# Shaping a nanobody against Gll0070

The target is the Gll0070 protein from Gloeobacterales.

Target sequence: MIPSLTLNFSGGSVAVALPAAAVRSLDAEMQTLLEHLRAASAQTGKKTPRPSSEYRYSGEVFLEVFCNPNLWPSPFAARVLVTLKTSQVRLSVEVDLNQLREDIQVFLQAV

Starting nanobody, numbered sequentially along the chain: EVKLVESGGGLVQPGGSLRLSCAASGRTVSDDDYGWYRQTPGKQRDLVAGILGNGRTHYGDSVKGRFTISRDNTKNTVYLQMNSLKPEDTAVYYCAADAYDPRTGKPLLYWGQGTQVTVSS

Backbone model:
Amino acid sequence: MIPSLTLNFSGGSVAVALPAAAVRSLDAEMQTLLEHLRAASAQTGKKTPRPSSEYRYSGEVFLEVFCNPNLWPSPFAARVLVTLKTSQVRLSVEVDLNQLREDIQVFLQAV
Amino acid sequence: EVKLVESGGGLVQPGGSLRLSCAASGRTVSDDDYGWYRQTPGKQRDLVAGILGNGRTHYGDSVKGRFTISRDNTKNTVYLQMNSLKPEDTAVYYCAADAYDPRTGKPLLYWGQGTQVTVSS
């Protein structure tokens, strides 16, 4: 049985089956995003652009998580664009970064 | 382990004020980033205010000018002063901490259990 990551967003949730390794890779990318957001929020004066974060997983489902850290004033305000696709369904939703981090933490504690 | 305990919620009339407290144990407030979030049933938590370890603050658009986040490092406590309260501010308010895990060198996200704020006449 492949475990499921439950993604929570306004008005609902979706559960997607992902290997633990794929979720660990997602977690690592979110840690890198957090570093870029903290650096961007610490800047005074002229801003130096930080690279966008982009995570992709391709299996029975396709999962993409994207964030441009330059758009957000702090890590607490940041949102990410989540795209989930199967042969029958496409979902695209913007979710709070810290909600996604909590969802990942719950998954990783269970595996 | 980091533990966050919110207090100060309650029932208040429109135009009134409340101060929420978030007492942190197991870590100092000065090194961590803290935030206040709020949630109504059926919706995700929305950011209300954040305070970073370097002292920088950020506010959600709907509360800017009415709410103030602050911290007292001697009490390991983060506060949310809420003025000019409106019925739209009714929610469960959660404290969150992005606290450094010394074992991994990476931040972990901790949440309190929440405190209810109700603004109604």

All structures here are computed, and each mutation's effect is inferred from a model's assessment of the interface rather than measured.

## CDR3 and CDR1 near target Asn98

Is Leu109→Ile, in the binder's CDR3 loop, likely to hurt the interaction with the target?

Prediction: No, it should help, and this mutant becomes the running best. Leucine rests against target Asn98 and Arg101, with a backbone hydrogen bond to Gln105. Isoleucine keeps all of these and also reaches Glu102, so its differently branched shape may fit this helix more closely. Elsewhere, binder Leu52 now meets target Phe76, and the backbone of binder Pro107 bonds to target Arg101.

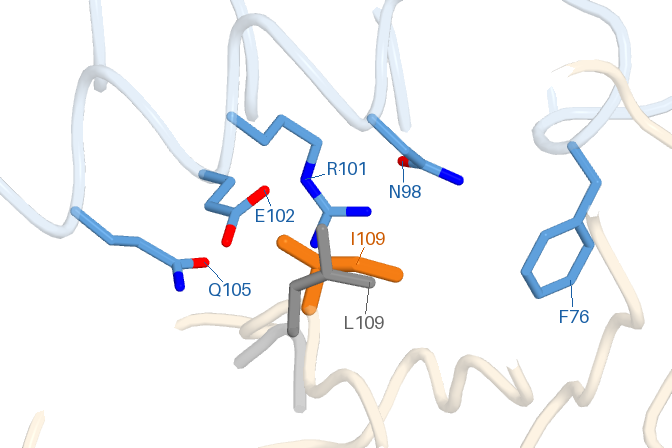
Leu109→Ile, with the old side chain in gray, the new one in orange, and target Phe76, Asn98, Arg101, Glu102 and Gln105 in blue. The close-ups each come from a single predicted structure, whose polar contacts are dashed; the text goes by what most predictions agree on, which may be fewer bonds.

Does the CDR1 mutant Gly35→Glu lose or gain affinity relative to the running best?

Prediction: It loses a great deal. Glycine only grazes target Phe76, and with glutamate the binder cannot be placed reliably, leaving no new contacts to read. A plausible inference is that a long, charged side chain has no room here.

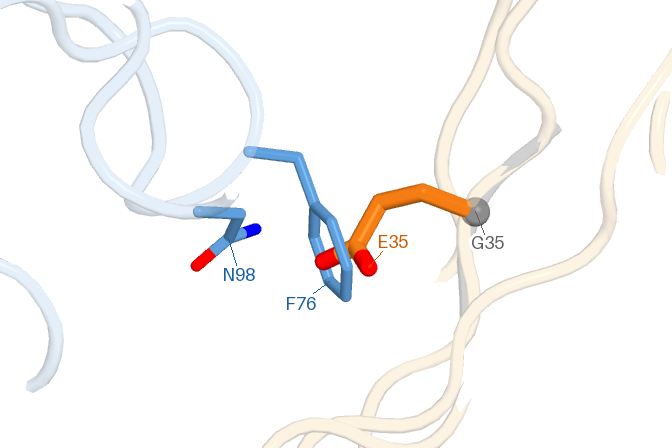
Gly35→Glu, overlaid on the earlier design's pose, with target Phe76 and Asn98.

## CDR2 beside target Ser41

Might the CDR2 mutant Arg56→Asn bind the target more poorly?

Prediction: No, binding should be similar, and the running best stands. Arginine forms hydrogen bonds to the target backbone at Ser41 and Gln43. The shorter asparagine keeps only the bond to Ser41, which suggests that reaching Gln43 adds little.

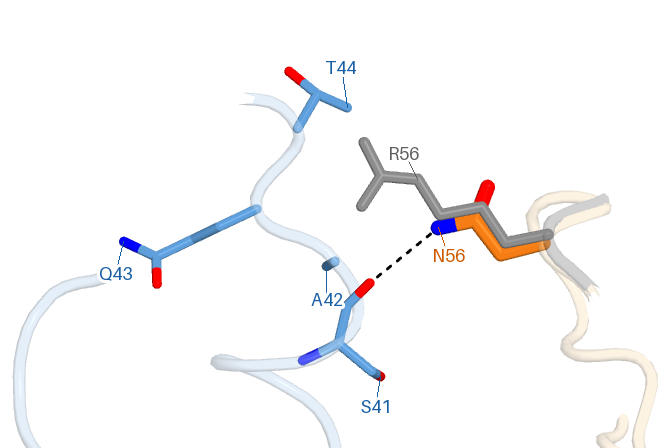
Arg56→Asn beside target Ser41, Ala42, Gln43 and Thr44.

Is binding worse or better with Arg56→Tyr and, in CDR3, Leu108→Phe together?

Prediction: Neither; it is about the same, and the pair is not kept. Tyrosine leans on target Ser41 in place of arginine's hydrogen bonds, while phenylalanine lies against target Gln105 as leucine does. Hydrogen bonds from binder Pro107 to target Arg101 and from binder Trp111 to target Glu102 disappear. The two mutations could each be neutral or could offset one another.

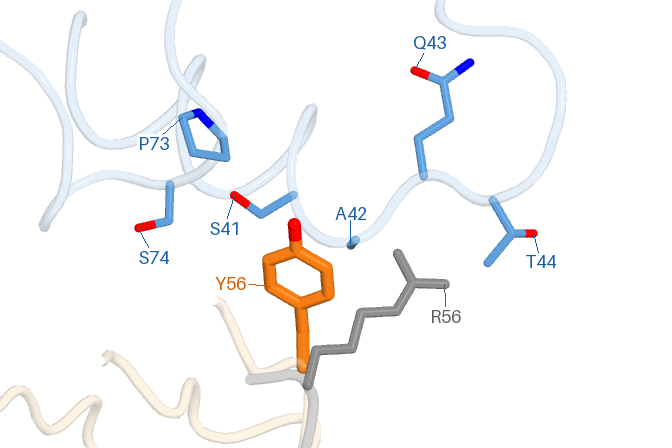
Arg56→Tyr with target Ser41 to Thr44, Pro73 and Ser74.

## CDR3 against target Leu34 and Arg38

Is the binder's Pro107→Arg mutation deleterious to binding?

Prediction: No, it is highly advantageous, and it joins the running best. Both residues make backbone hydrogen bonds to target Gln31 and Arg101. Proline sits against target Gln31 and Leu34, whereas arginine lies along Leu34 and Arg38. Target Arg38 also trades its salt bridge with binder Asp98 for one with binder Asp31. Bringing two arginines together would normally carry an electrostatic cost, but packing by the long side chain may outweigh it, perhaps helped by nearby acidic groups.

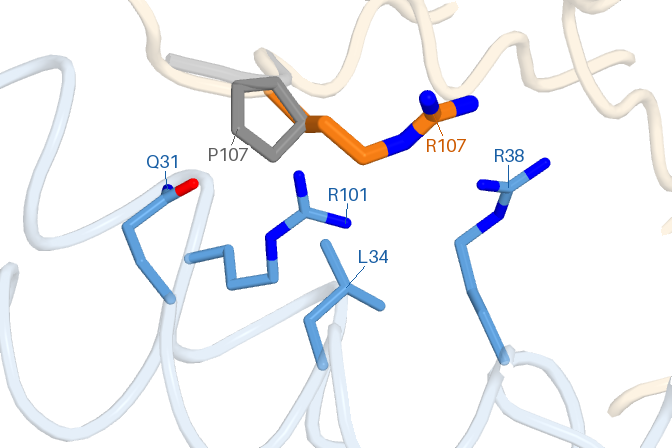
Pro107→Arg among target Gln31, Leu34, Arg38 and Arg101.

Is Arg107→Ser, at the same binder position, likely to hurt the interaction?

Prediction: Yes, it probably does. Serine preserves the backbone bonds, removes the close pairing of positive charges and even forms a hydrogen bond to target Arg38, but gives up the packing against Leu34 and Arg38. The Arg38 salt bridge returns from binder Asp31 to Asp98, and binder Gln44 and Asp46 lose their respective links to target Glu94 and Arg79. The new polar contact apparently cannot cover these losses.

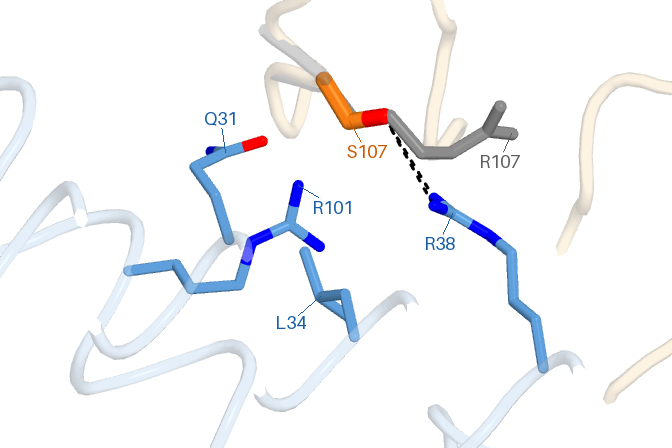
Arg107→Ser with target Gln31, Leu34, Arg38 and Arg101.

Does the binder lose or gain affinity with Arg107→Asn?

Prediction: It loses affinity, so arginine stays. Asparagine retains the backbone bonds and touches target Arg38, but misses Leu34. Again Arg38 switches from binder Asp31 to Asp98, and the bridge from binder Asp46 to target Arg79 breaks. As with serine, a shorter side chain seems to cover too little of this helix.

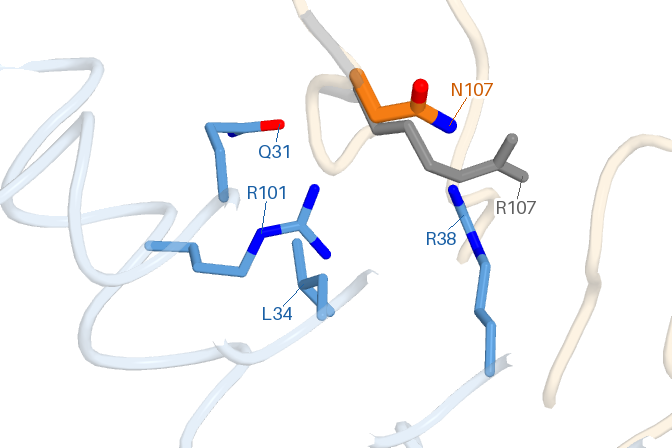
Arg107→Asn facing target Gln31, Leu34, Arg38 and Arg101.

## CDR1 and CDR2 along target Arg38, Ser41 and Phe76

Would we expect poorer binding from Arg56→Lys in CDR2?

Prediction: No, it should be similar, and the running best is unchanged. Lysine nestles against target Ser41 and keeps the hydrogen bond to its backbone. It loses arginine's bond to target Gln43, but also avoids arginine's closeness to the positive target Lys47. These differences may be minor or may cancel.

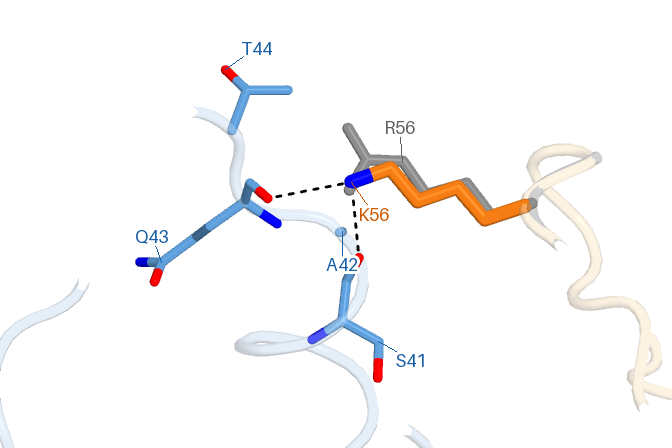
Arg56→Lys next to target Ser41, Ala42, Gln43 and Thr44.

Is binding worse or better with Asp31→Lys, a charge reversal in CDR1?

Prediction: Neither; it is essentially unchanged, and aspartate stays. The salt bridge to target Arg38 vanishes, and lysine finds no lasting partner on the target. This bridge therefore looks dispensable, which makes it an unlikely explanation for the gain from Pro107→Arg.

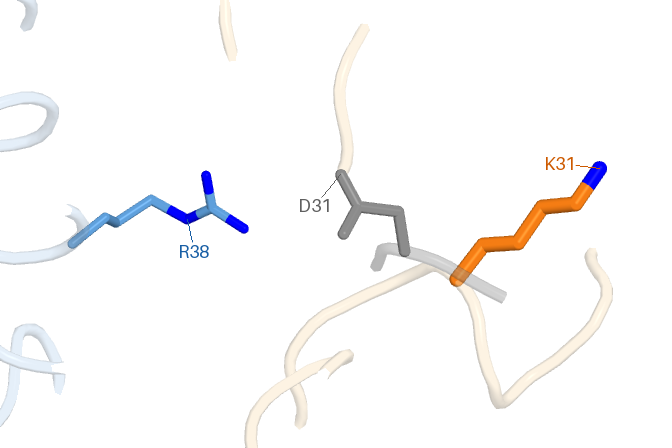
Asp31→Lys with target Arg38.

Is Arg56→Asn deleterious now that the binder carries Arg107?

Prediction: No, it is again neutral and is left out. Asparagine holds the bond to the target's Ser41 backbone, while both the bond to Gln43 and the proximity to Lys47 go. Binder position 56 appears to need no positive charge in either background.

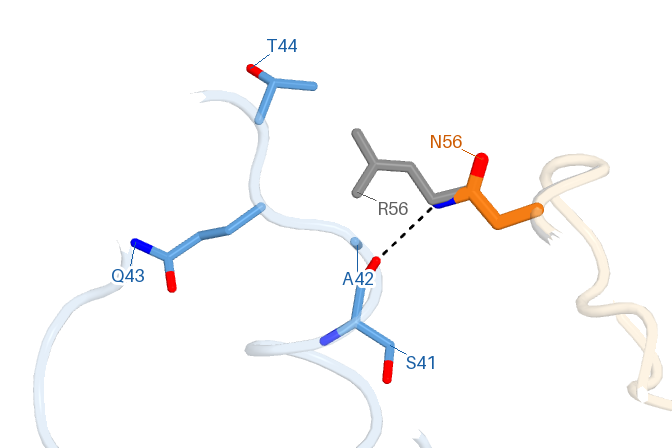
Arg56→Asn alongside the target stretch from Ser41 to Thr44.

Is Asp33→Trp in CDR1 likely to harm the interaction?

Prediction: Yes, severely. Aspartate forms a salt bridge with target Arg38 and rests against Phe76. Tryptophan contacts target Pro75 and Phe76 but cannot pair with a positive charge, and binder Asp31 loses its bridge to Arg38 too. Since the Asp31 bridge seems expendable, the likelier causes are the missing charge at position 33, the added bulk, or both.

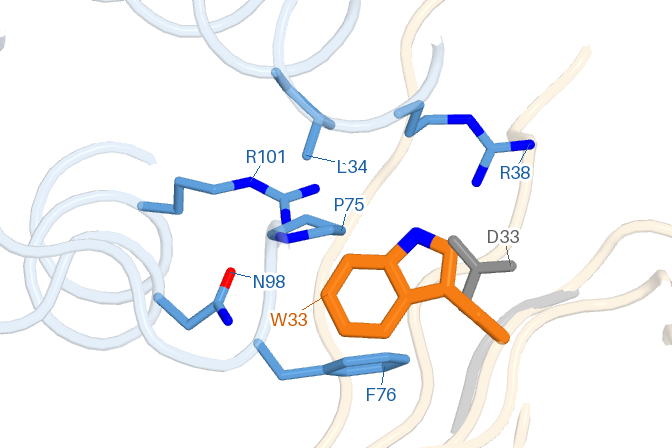
Asp33→Trp amid target Leu34, Arg38, Pro75, Phe76, Asn98 and Arg101.

Does a mutant combining Tyr34→Phe in CDR1 with Thr57→Ile in CDR2 lose or gain affinity?

Prediction: It gains affinity, and both mutations enter the running best. Binder residue 34 only brushes target Phe76, with or without its hydroxyl, and residue 57 has no consistent target contact in either form. The contacts do not explain the gain. Both mutations make a side chain less polar and might alter packing within the nanobody, but neither can be credited alone.

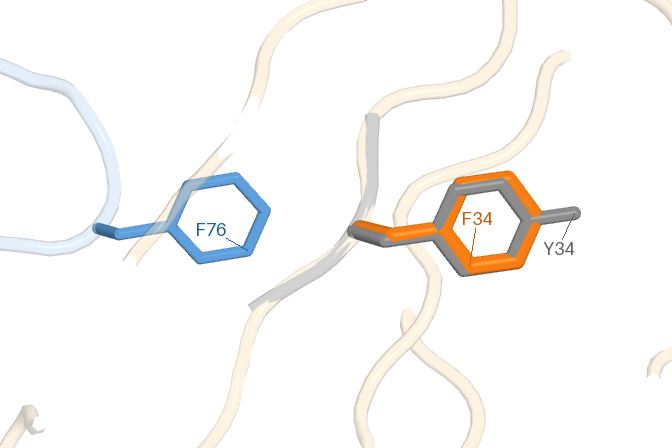
Tyr34→Phe near target Phe76.

## CDR3 and CDR1 across the target's helices

Might the CDR3 mutant Arg107→Thr bind more poorly?

Prediction: Yes, much poorer binding is expected. Threonine keeps the backbone bonds and the contact with target Leu34, but no longer lies against Arg38. Binder Arg56 gains a bond to target Ser41, while binder Gly42, Gln44 and His58 lose contacts with target Gly11, Glu94 and Ser74, respectively. Such scattered losses suggest that this short, branched residue changes how the whole nanobody sits.

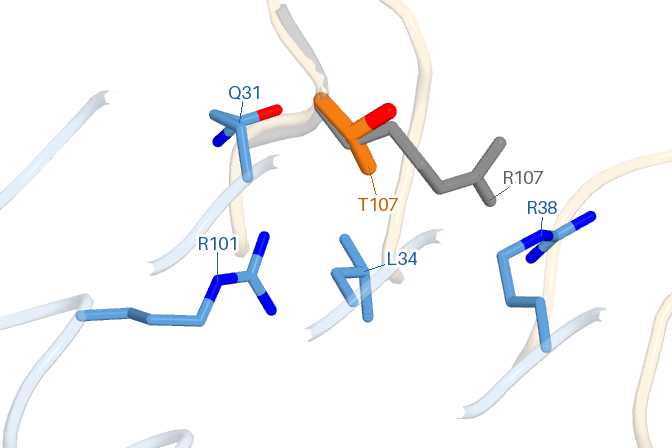
Arg107→Thr beside target Gln31, Leu34, Arg38 and Arg101.

Is binding worse or better with Ile109→Ser, further along CDR3?

Prediction: Far worse. The backbone bond to target Gln105 survives, but serine loses isoleucine's packing against Asn98, Arg101 and Glu102. Target Phe76 also loses its contacts with binder Asp33 and Tyr37. New contacts from binder Asp33 to target Arg38 and from binder Arg56 to target Ser41 do not compensate. Polar and charged side chains still have hydrocarbon portions, and isoleucine, like leucine, can probably cover them in a way that serine cannot.

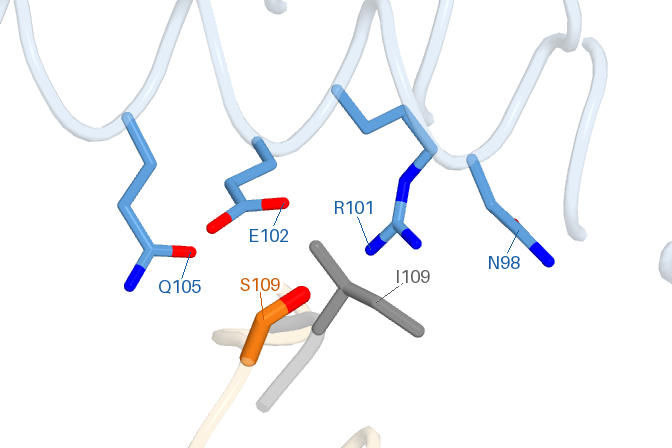
Ile109→Ser with target Asn98, Arg101, Glu102 and Gln105.

Is Leu108→Asp, at the neighboring binder position, deleterious?

Prediction: Yes, it weakens binding. Leucine presses against target Gln105, whereas aspartate makes only glancing contact with Gln105 and Arg101 and forms no salt bridge. Binder Gln44 also loses its bond to the backbone of target Glu94. Together with the neutral double mutant containing Phe108, this suggests that a sizeable nonpolar side chain suits the position.

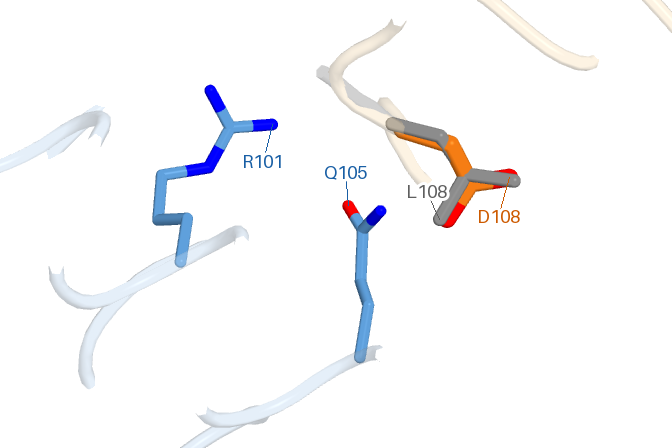
Leu108→Asp next to target Arg101 and Gln105.

Would Asp33→Arg in CDR1 be likely to hurt the interaction?

Prediction: Yes, greatly, and the running best keeps its aspartate. That residue pairs with target Arg38 and touches Phe76, while the arginine mutant yields no trustworthy arrangement of the complex. Repulsion from Arg38 is a reasonable guess, though arginine, like tryptophan, also adds bulk while removing the negative charge.

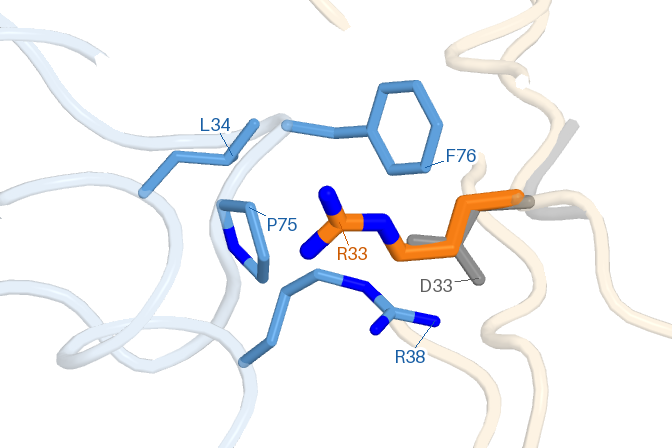
Asp33→Arg, overlaid on the earlier design's pose, with target Leu34, Arg38, Pro75 and Phe76.

## The whole interface

The best design overall carries Tyr34→Phe, Thr57→Ile, Pro107→Arg and Leu109→Ile. It is predicted to bind far better than the starting nanobody, and its interface is modelled with confidence.

Final sequence: EVKLVESGGGLVQPGGSLRLSCAASGRTVSDDDFGWYRQTPGKQRDLVAGILGNGRIHYGDSVKGRFTISRDNTKNTVYLQMNSLKPEDTAVYYCAADAYDPRTGKRLIYWGQGTQVTVSS

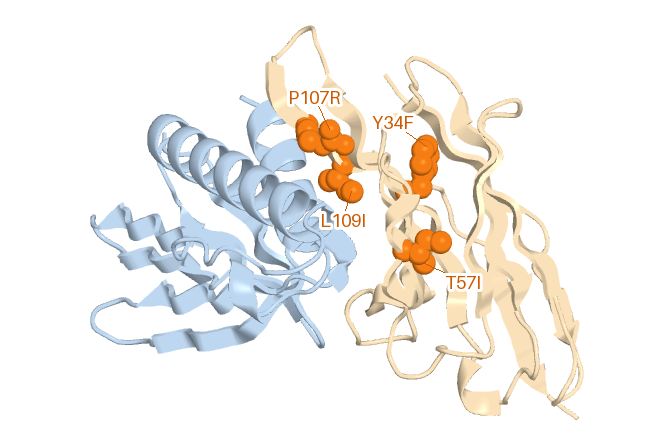
The final complex, with the target in pale blue, the binder in pale orange and the side chains that differ from the start as orange spheres.

What, then, does this target want from a binder? The predictions favor a CDR3 that packs closely along its helices: isoleucine at 109 against target Asn98, Arg101 and Glu102, a nonpolar residue at 108 against Gln105, and a long arginine at 107 across Leu34 and Arg38. The loop's backbone hydrogen bonds seem insufficient alone, since they persist in mutants with much weaker predicted binding. In CDR1, the predictions favor aspartate at 33, paired with target Arg38, and glycine at 35. Binder Phe34 and Ile57 are favored as a pair, for reasons the contacts leave open.

The modelled interface also draws on positions left untested. Binder Tyr37, Leu47 and Leu52 gather around target Phe76, binder Arg45 and Trp111 engage target Glu102, and binder Asp46 and Asp98 pair with target Arg79 and Arg101, respectively.

Binder positions 31 and 56 tolerate the substitutions tried, so a visible salt bridge or hydrogen bond need not be an important one. The predictions argue against short polar residues at 107 and 109, aspartate at 108, glutamate at 35, and bulky, nonacidic replacements for Asp33.